Biochemist: How does a binder grip a patch of strands and loops where greasy side chains sit among charged ones? Covering the first kind risks stripping water from the second. The target is small nuclear ribonucleoprotein F, and the design is a 93-residue minibinder.

Target: MSLPLNPKPFLNGLTEKPVMVKLKWGMEYKGYLVSVDGYMNMQLANTEEYIDGALSGHLGEVLIRYNNVLYIRGVEEEKEDGKMRE

Starting design: SPVNEKYFFMLIIQLIKPGLYRVFFAIFSKKEDKEVLRVELDGVTFENTDEKADEIERLVKAIPVLSEYDFSKARKQLREMMAYLKKLEEANQ

The two are predicted to dock like this:
């Protein structure tokens, strides 16, 4: 439910947009989805790492394969965005 | 493998600069929903990818519940991700 069975059309719709990617170990990555390849590798740019909700650092470019992702959303999809301006 | 079905593994690769990467690898227990292993390796290059994969595999197999874990899928995924990064660098030359 959190990720579609055929993720490629969904991920392609998020390219060149800001995203938030959540992983199992409490890490979240906020950045721009630059590309998705045929192996569903996701390249993010200008990536910030958050650990337990707190900014941990700036990683720049990272590559994440889809099968490692628990959750991905567009940054502007938050229900409450009183402090968010994107 | 029956052991492997009890776990997720995750790989993230950070670009430090062209040709130089950091690899984040982790294994979680599906049943316990908990991290079993987390590894961060610096100095990963296109030339030493398999050496770095061997290092991760040694750390995995040092965990008793993971001693029979089949690392071949994770190694393949790391190789594929590094190959993609190599193609990206070649396109940017």

Structural biologist: Every structure and binding effect here is a computed prediction, with no laboratory measurement behind it. Each mutant is compared with the working design, meaning the best so far.

Biochemist: What happens with E80R, in the binder's third helix?

Structural biologist: The starting design has no reliable placement on the target, so E80's partners are unknown. The edit is expected to hurt. The mutant cannot be placed either, leaving the result unexplained.

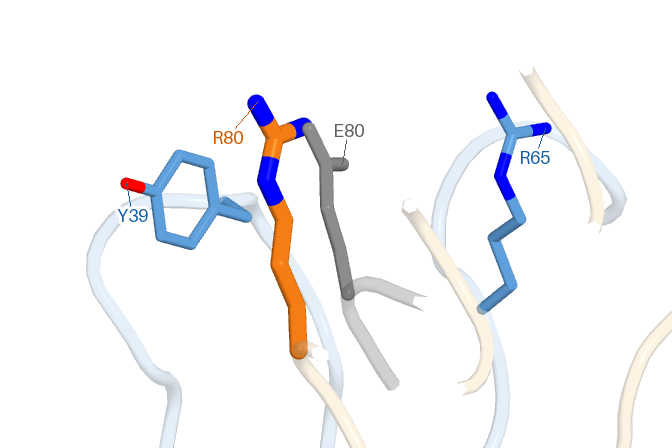
E80R near target Y39 and R65, with the old side chain gray, the new one orange and target residues blue. In every panel, a dashed line is a polar contact in that particular model; the text counts only contacts that most of the models share.

Biochemist: And L88I, along that helix?

Structural biologist: L88's contacts are equally uncertain. This mutant is predicted to bind more tightly and becomes the working design. It has a defined placement, with I88 against target Q43, where the β-branched side chain may fit better.

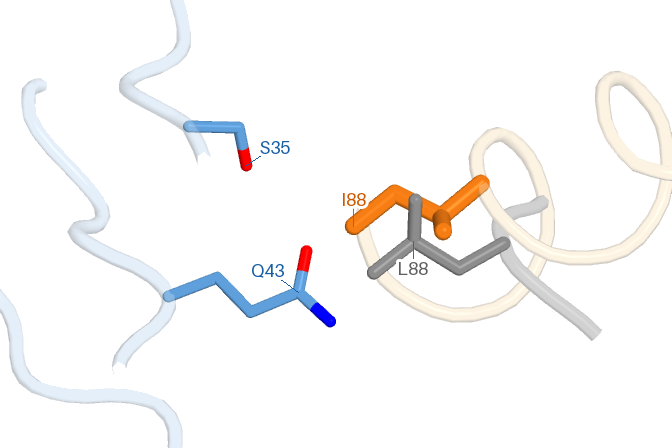
L88I with target S35 and Q43.

Biochemist: What about M10I, in the first strand?

Structural biologist: M10 rests against target L23, W25 and M27. The edit is expected to hurt badly, and the binder's placement becomes uncertain again. This hydrophobic cluster may need methionine's flexible, unbranched chain.

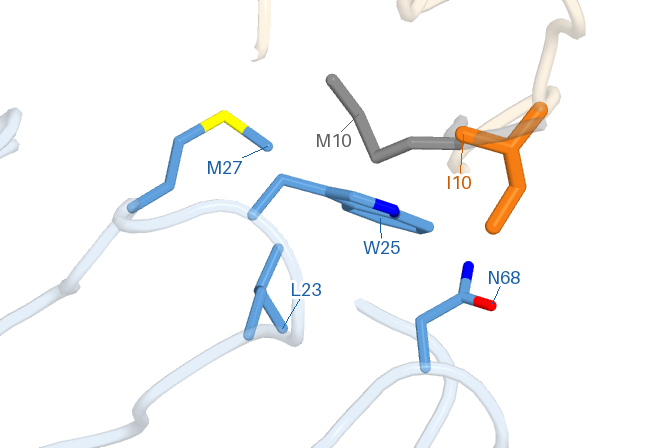
M10I laid onto the earlier design's pose, with target L23, W25, M27 and N68.

Biochemist: How does L15K fare on the same strand?

Structural biologist: L15 lies against target E61, and their backbones share a hydrogen bond. The mutant is predicted to bind much more tightly, so K15 is kept. Lysine preserves both contacts and adds a salt bridge to E61, the likely source of the gain.

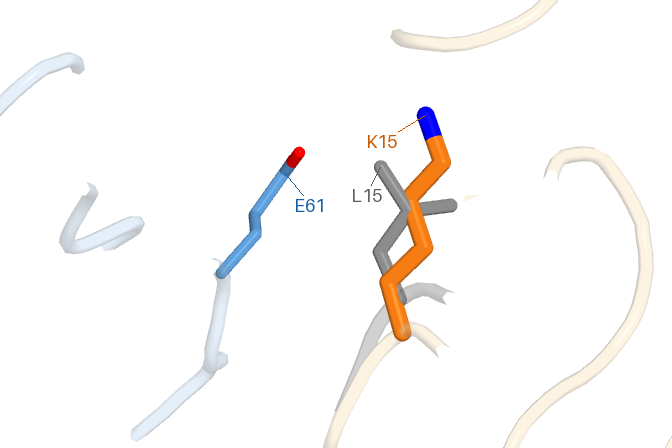
L15K beside target E61.

Biochemist: Suppose I12V/A26K/Q77E come together?

Structural biologist: I12 touches target Y29 and I64; A26, in the second strand, has no consistent partner; Q77, in the third helix, meets target R65 and hydrogen-bonds to N67. The combination is expected to hurt. V12 loses Y29 and E77 loses the N67 bond, although K26 reaches target M27 and forms a salt bridge with E49. Binder E80 and I88 also lose packing. The losses may outweigh the gains.

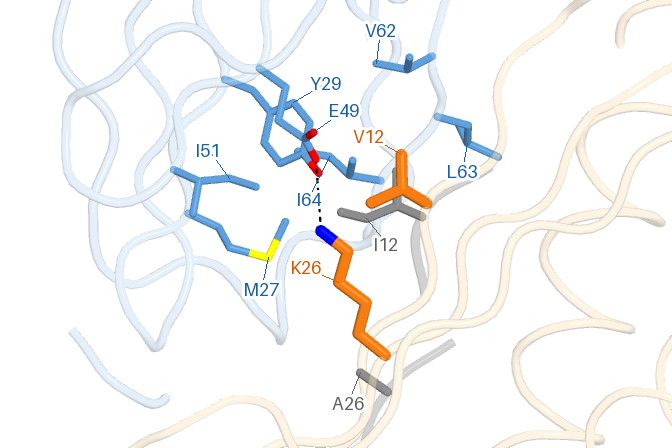
I12V/A26K with target M27, Y29, E49 and I64.

Biochemist: And F9H/L11S/Q77E?

Structural biologist: F9's backbone hydrogen-bonds to target N68, L11 grazes L63 and N68, and Q77 contacts R65 and N67. This mutant is predicted to bind more weakly. The binder shifts: H9 meets target W25, the backbones of S11 and M10 bond to N68, and E77 hardly reaches its partners. With so much rearranged, no single edit can take the blame.

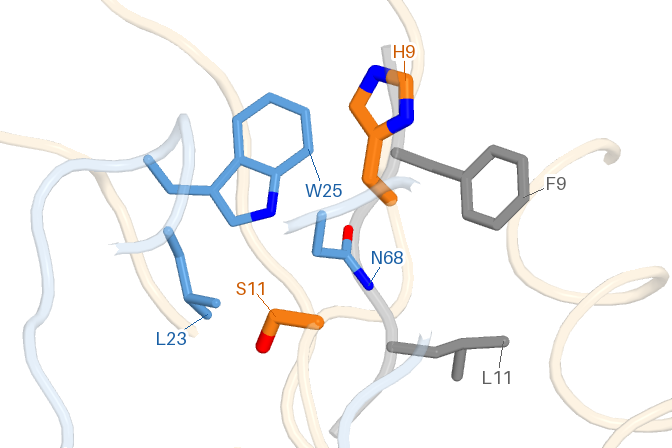
F9H/L11S with target L23, W25 and N68.

Biochemist: What does Y84G do in the third helix?

Structural biologist: Y84 hydrogen-bonds to target S35 and lies against D37, N41 and L63. Removing its side chain is expected to hurt. Glycine retains only a faint contact with D37, so lost packing and hydrogen bonding probably matter. It may also loosen the helix.

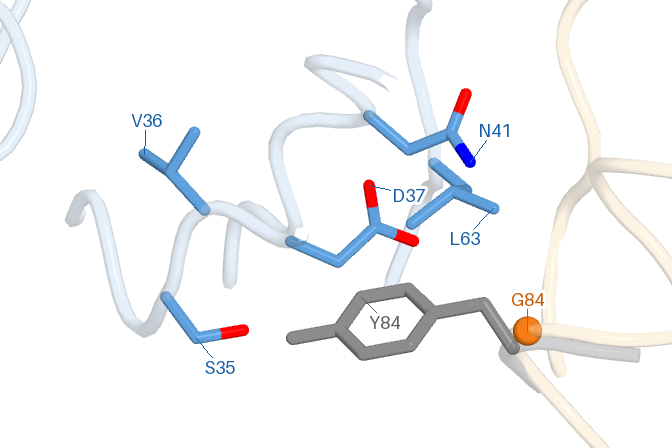
Y84G with target S35, D37, N41 and L63.

Biochemist: What about Q77W?

Structural biologist: Q77 sits against target R65 and bonds to N67. With tryptophan, the design is predicted to bind more weakly. The ring touches target R65, Y66 and N67 but lacks the hydrogen bond. The first strand gains contacts, while binder M10, E80 and Y84 lose L23, Y39 and D37 respectively, suggesting that the bulk disturbs the wider fit.

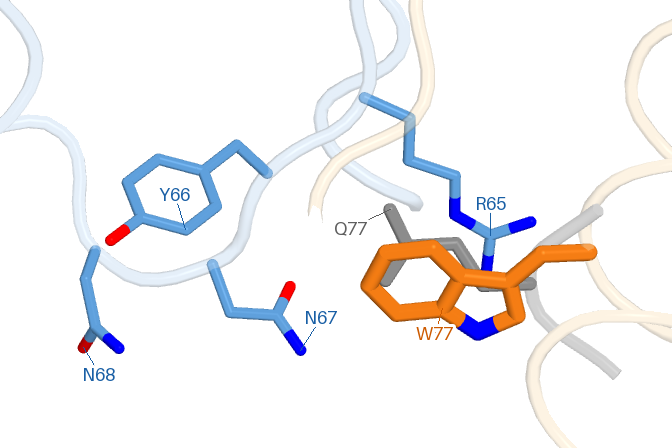
Q77W with target R65, Y66 and N67.

Biochemist: And Q77E alone?

Structural biologist: Starting from those same R65 and N67 contacts, it is expected to hurt. Glutamate keeps both but forms no salt bridge with the arginine. Elsewhere, binder D33 and M81 gain contacts and I88 loses target Q43. These changes offer no clear explanation.

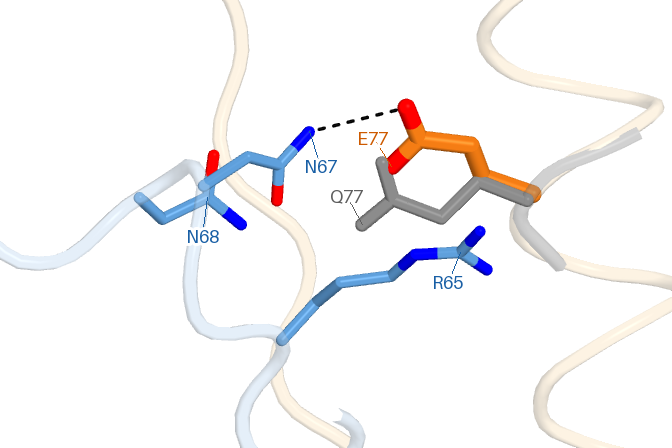
Q77E with target R65, N67 and N68.

Biochemist: How does M10F compare?

Structural biologist: In the working design, M10 leans on target L23. The mutant is predicted to bind more weakly, even though phenylalanine touches target L23, M27 and N68. As with isoleucine, a less adaptable shape may fit poorly, though the contacts alone don't show it.

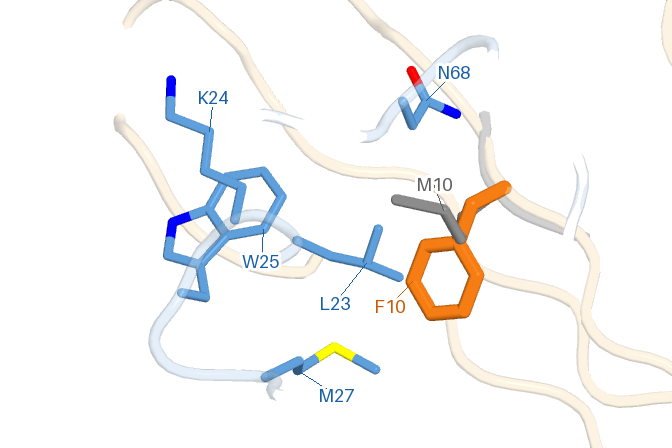
M10F with target L23, M27 and N68.

Biochemist: What follows from K15I?

Structural biologist: K15 has packing, a backbone hydrogen bond and a salt bridge with target E61. Isoleucine is expected to hurt. Of those three, only the salt bridge goes, which supports the inference that charge is lysine's advantage over both leucine and isoleucine.

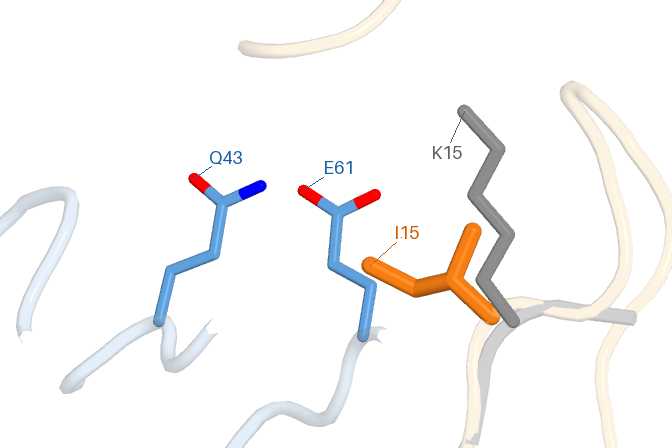
K15I with target Q43 and E61.

Biochemist: And I12Y, in the first strand?

Structural biologist: I12 nestles against target Y29 and I64. The mutant is predicted to bind much more weakly. Tyrosine keeps both neighbors and adds a hydrogen bond to target E49, so the contacts don't explain the drop. Crowding by the larger ring is one possibility.

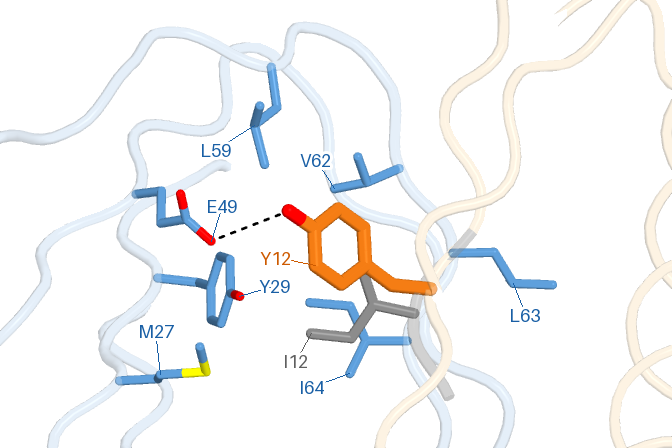
I12Y with target Y29, E49 and I64.

Biochemist: Back in the third helix, what about E80N?

Structural biologist: E80 now lies against target Y39 and R65, forming a salt bridge with the latter. The edit is expected to hurt severely. Asparagine only brushes target N41 and R65, probably because it lacks both glutamate's reach and its charge.

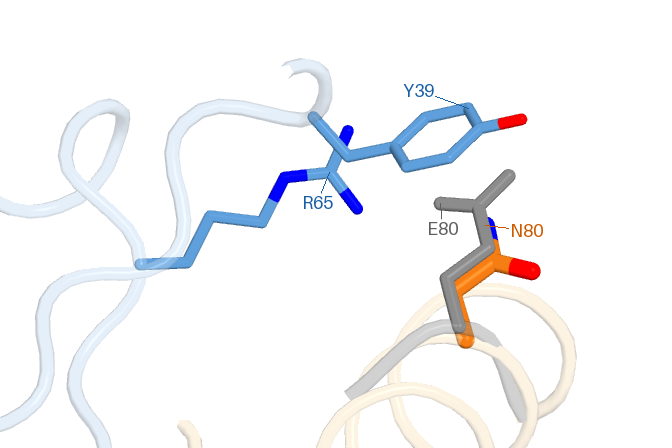
E80N with target Y39 and R65.

Biochemist: How does L11P/Y84L/I88E fare?

Structural biologist: L11 skims target L63 and N68, Y84 contacts S35, D37, N41 and L63, and I88 meets Q43. The mutant is predicted to bind far more weakly and cannot be placed reliably. Proline could disrupt the strand, leucine lacks tyrosine's hydroxyl, and glutamate puts charge at a packing position, but their effects can't be separated.

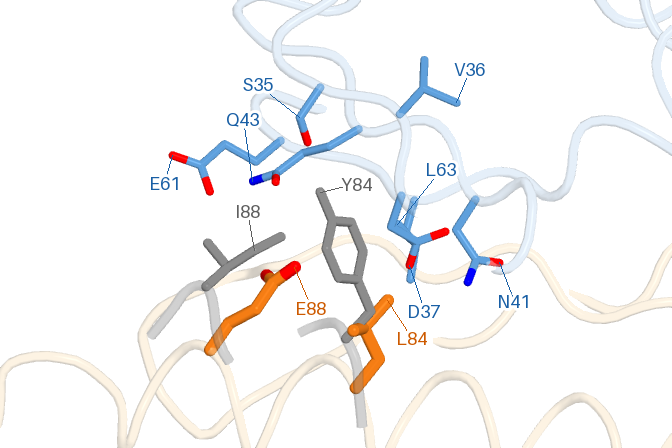
Y84L/I88E with target S35, D37, N41, Q43 and L63.

Biochemist: And F8D/L11I/A26W?

Structural biologist: F8, in the first strand, rests on target K24 and W25, L11 lightly touches L63 and N68, and A26 has no regular contact. Together the edits are expected to help, and all are kept. D8 forms a salt bridge with K24, W26 covers target M27, and I11 remains marginal. Either new contact could contribute, but no mutant isolates them.

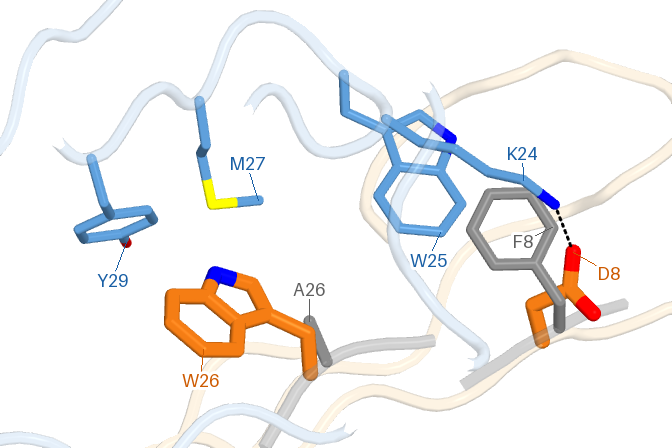
F8D/A26W with target K24, W25 and M27.

Biochemist: What does Q14M do in the first strand?

Structural biologist: Q14 touches target L59 and V62 and hydrogen-bonds to the L59 backbone. The mutant is predicted to bind much more weakly. Methionine preserves the packing but loses the bond, suggesting that glutamine's amide matters even among greasy neighbors.

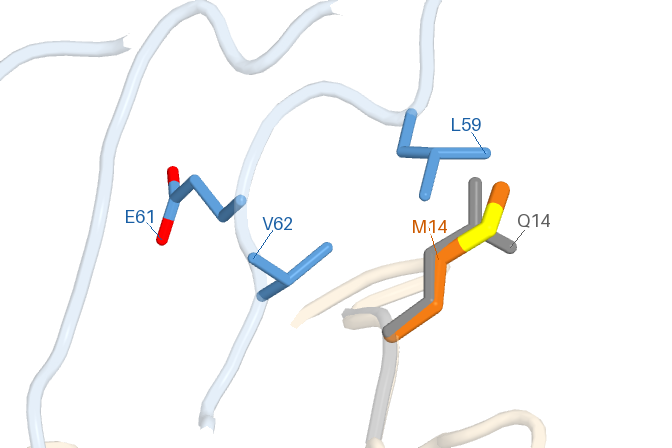
Q14M with target L59, E61 and V62.

Biochemist: Which design comes out best overall?

Structural biologist: The one carrying F8D/L11I/L15K/A26W/L88I. It has a confidently modelled interface and is predicted to bind far more tightly than the start.

Final design: SPVNEKYDFMIIIQKIKPGLYRVFFWIFSKKEDKEVLRVELDGVTFENTDEKADEIERLVKAIPVLSEYDFSKARKQLREMMAYLKKIEEANQ

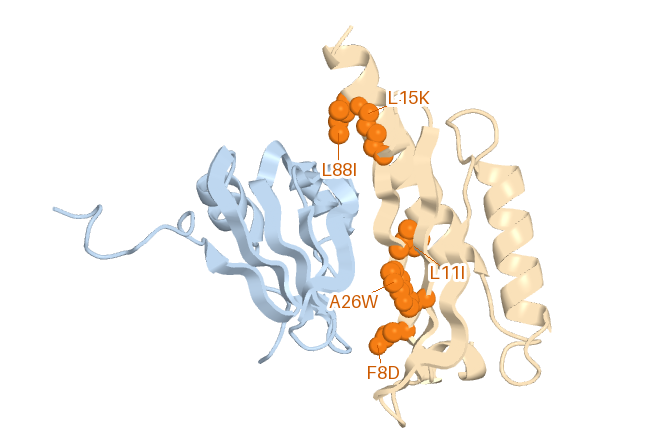
The final complex, with the target pale blue, the binder pale orange and side chains that differ from the start as orange spheres.

Biochemist: So what does this target want from a binder?

Structural biologist: The predictions favor a strand that pairs with the target's backbone, binder I13 with L63 and K15 with E61. Along it, they favor flexible methionine at 10 against target L23 and M27, medium-sized isoleucine at 12 against Y29 and I64, an amide at 14 for the L59 backbone, and a positive charge at 15 for E61. An acid at 8 and tryptophan at 26 are supported only as a set with I11.

On the third helix, they favor glutamine at 77 and glutamate at 80 around target R65, tyrosine at 84 to bond with S35 and cover L63, and isoleucine at 88 against Q43. They argue against branching at 10, rings at 10, 12 or 77, an acid at 77, and stripping the polar groups from 14, 15, 80 or 84. Extra contacts alone do not ensure tighter predicted binding: each side chain needs the shape and chemistry to suit its neighbors.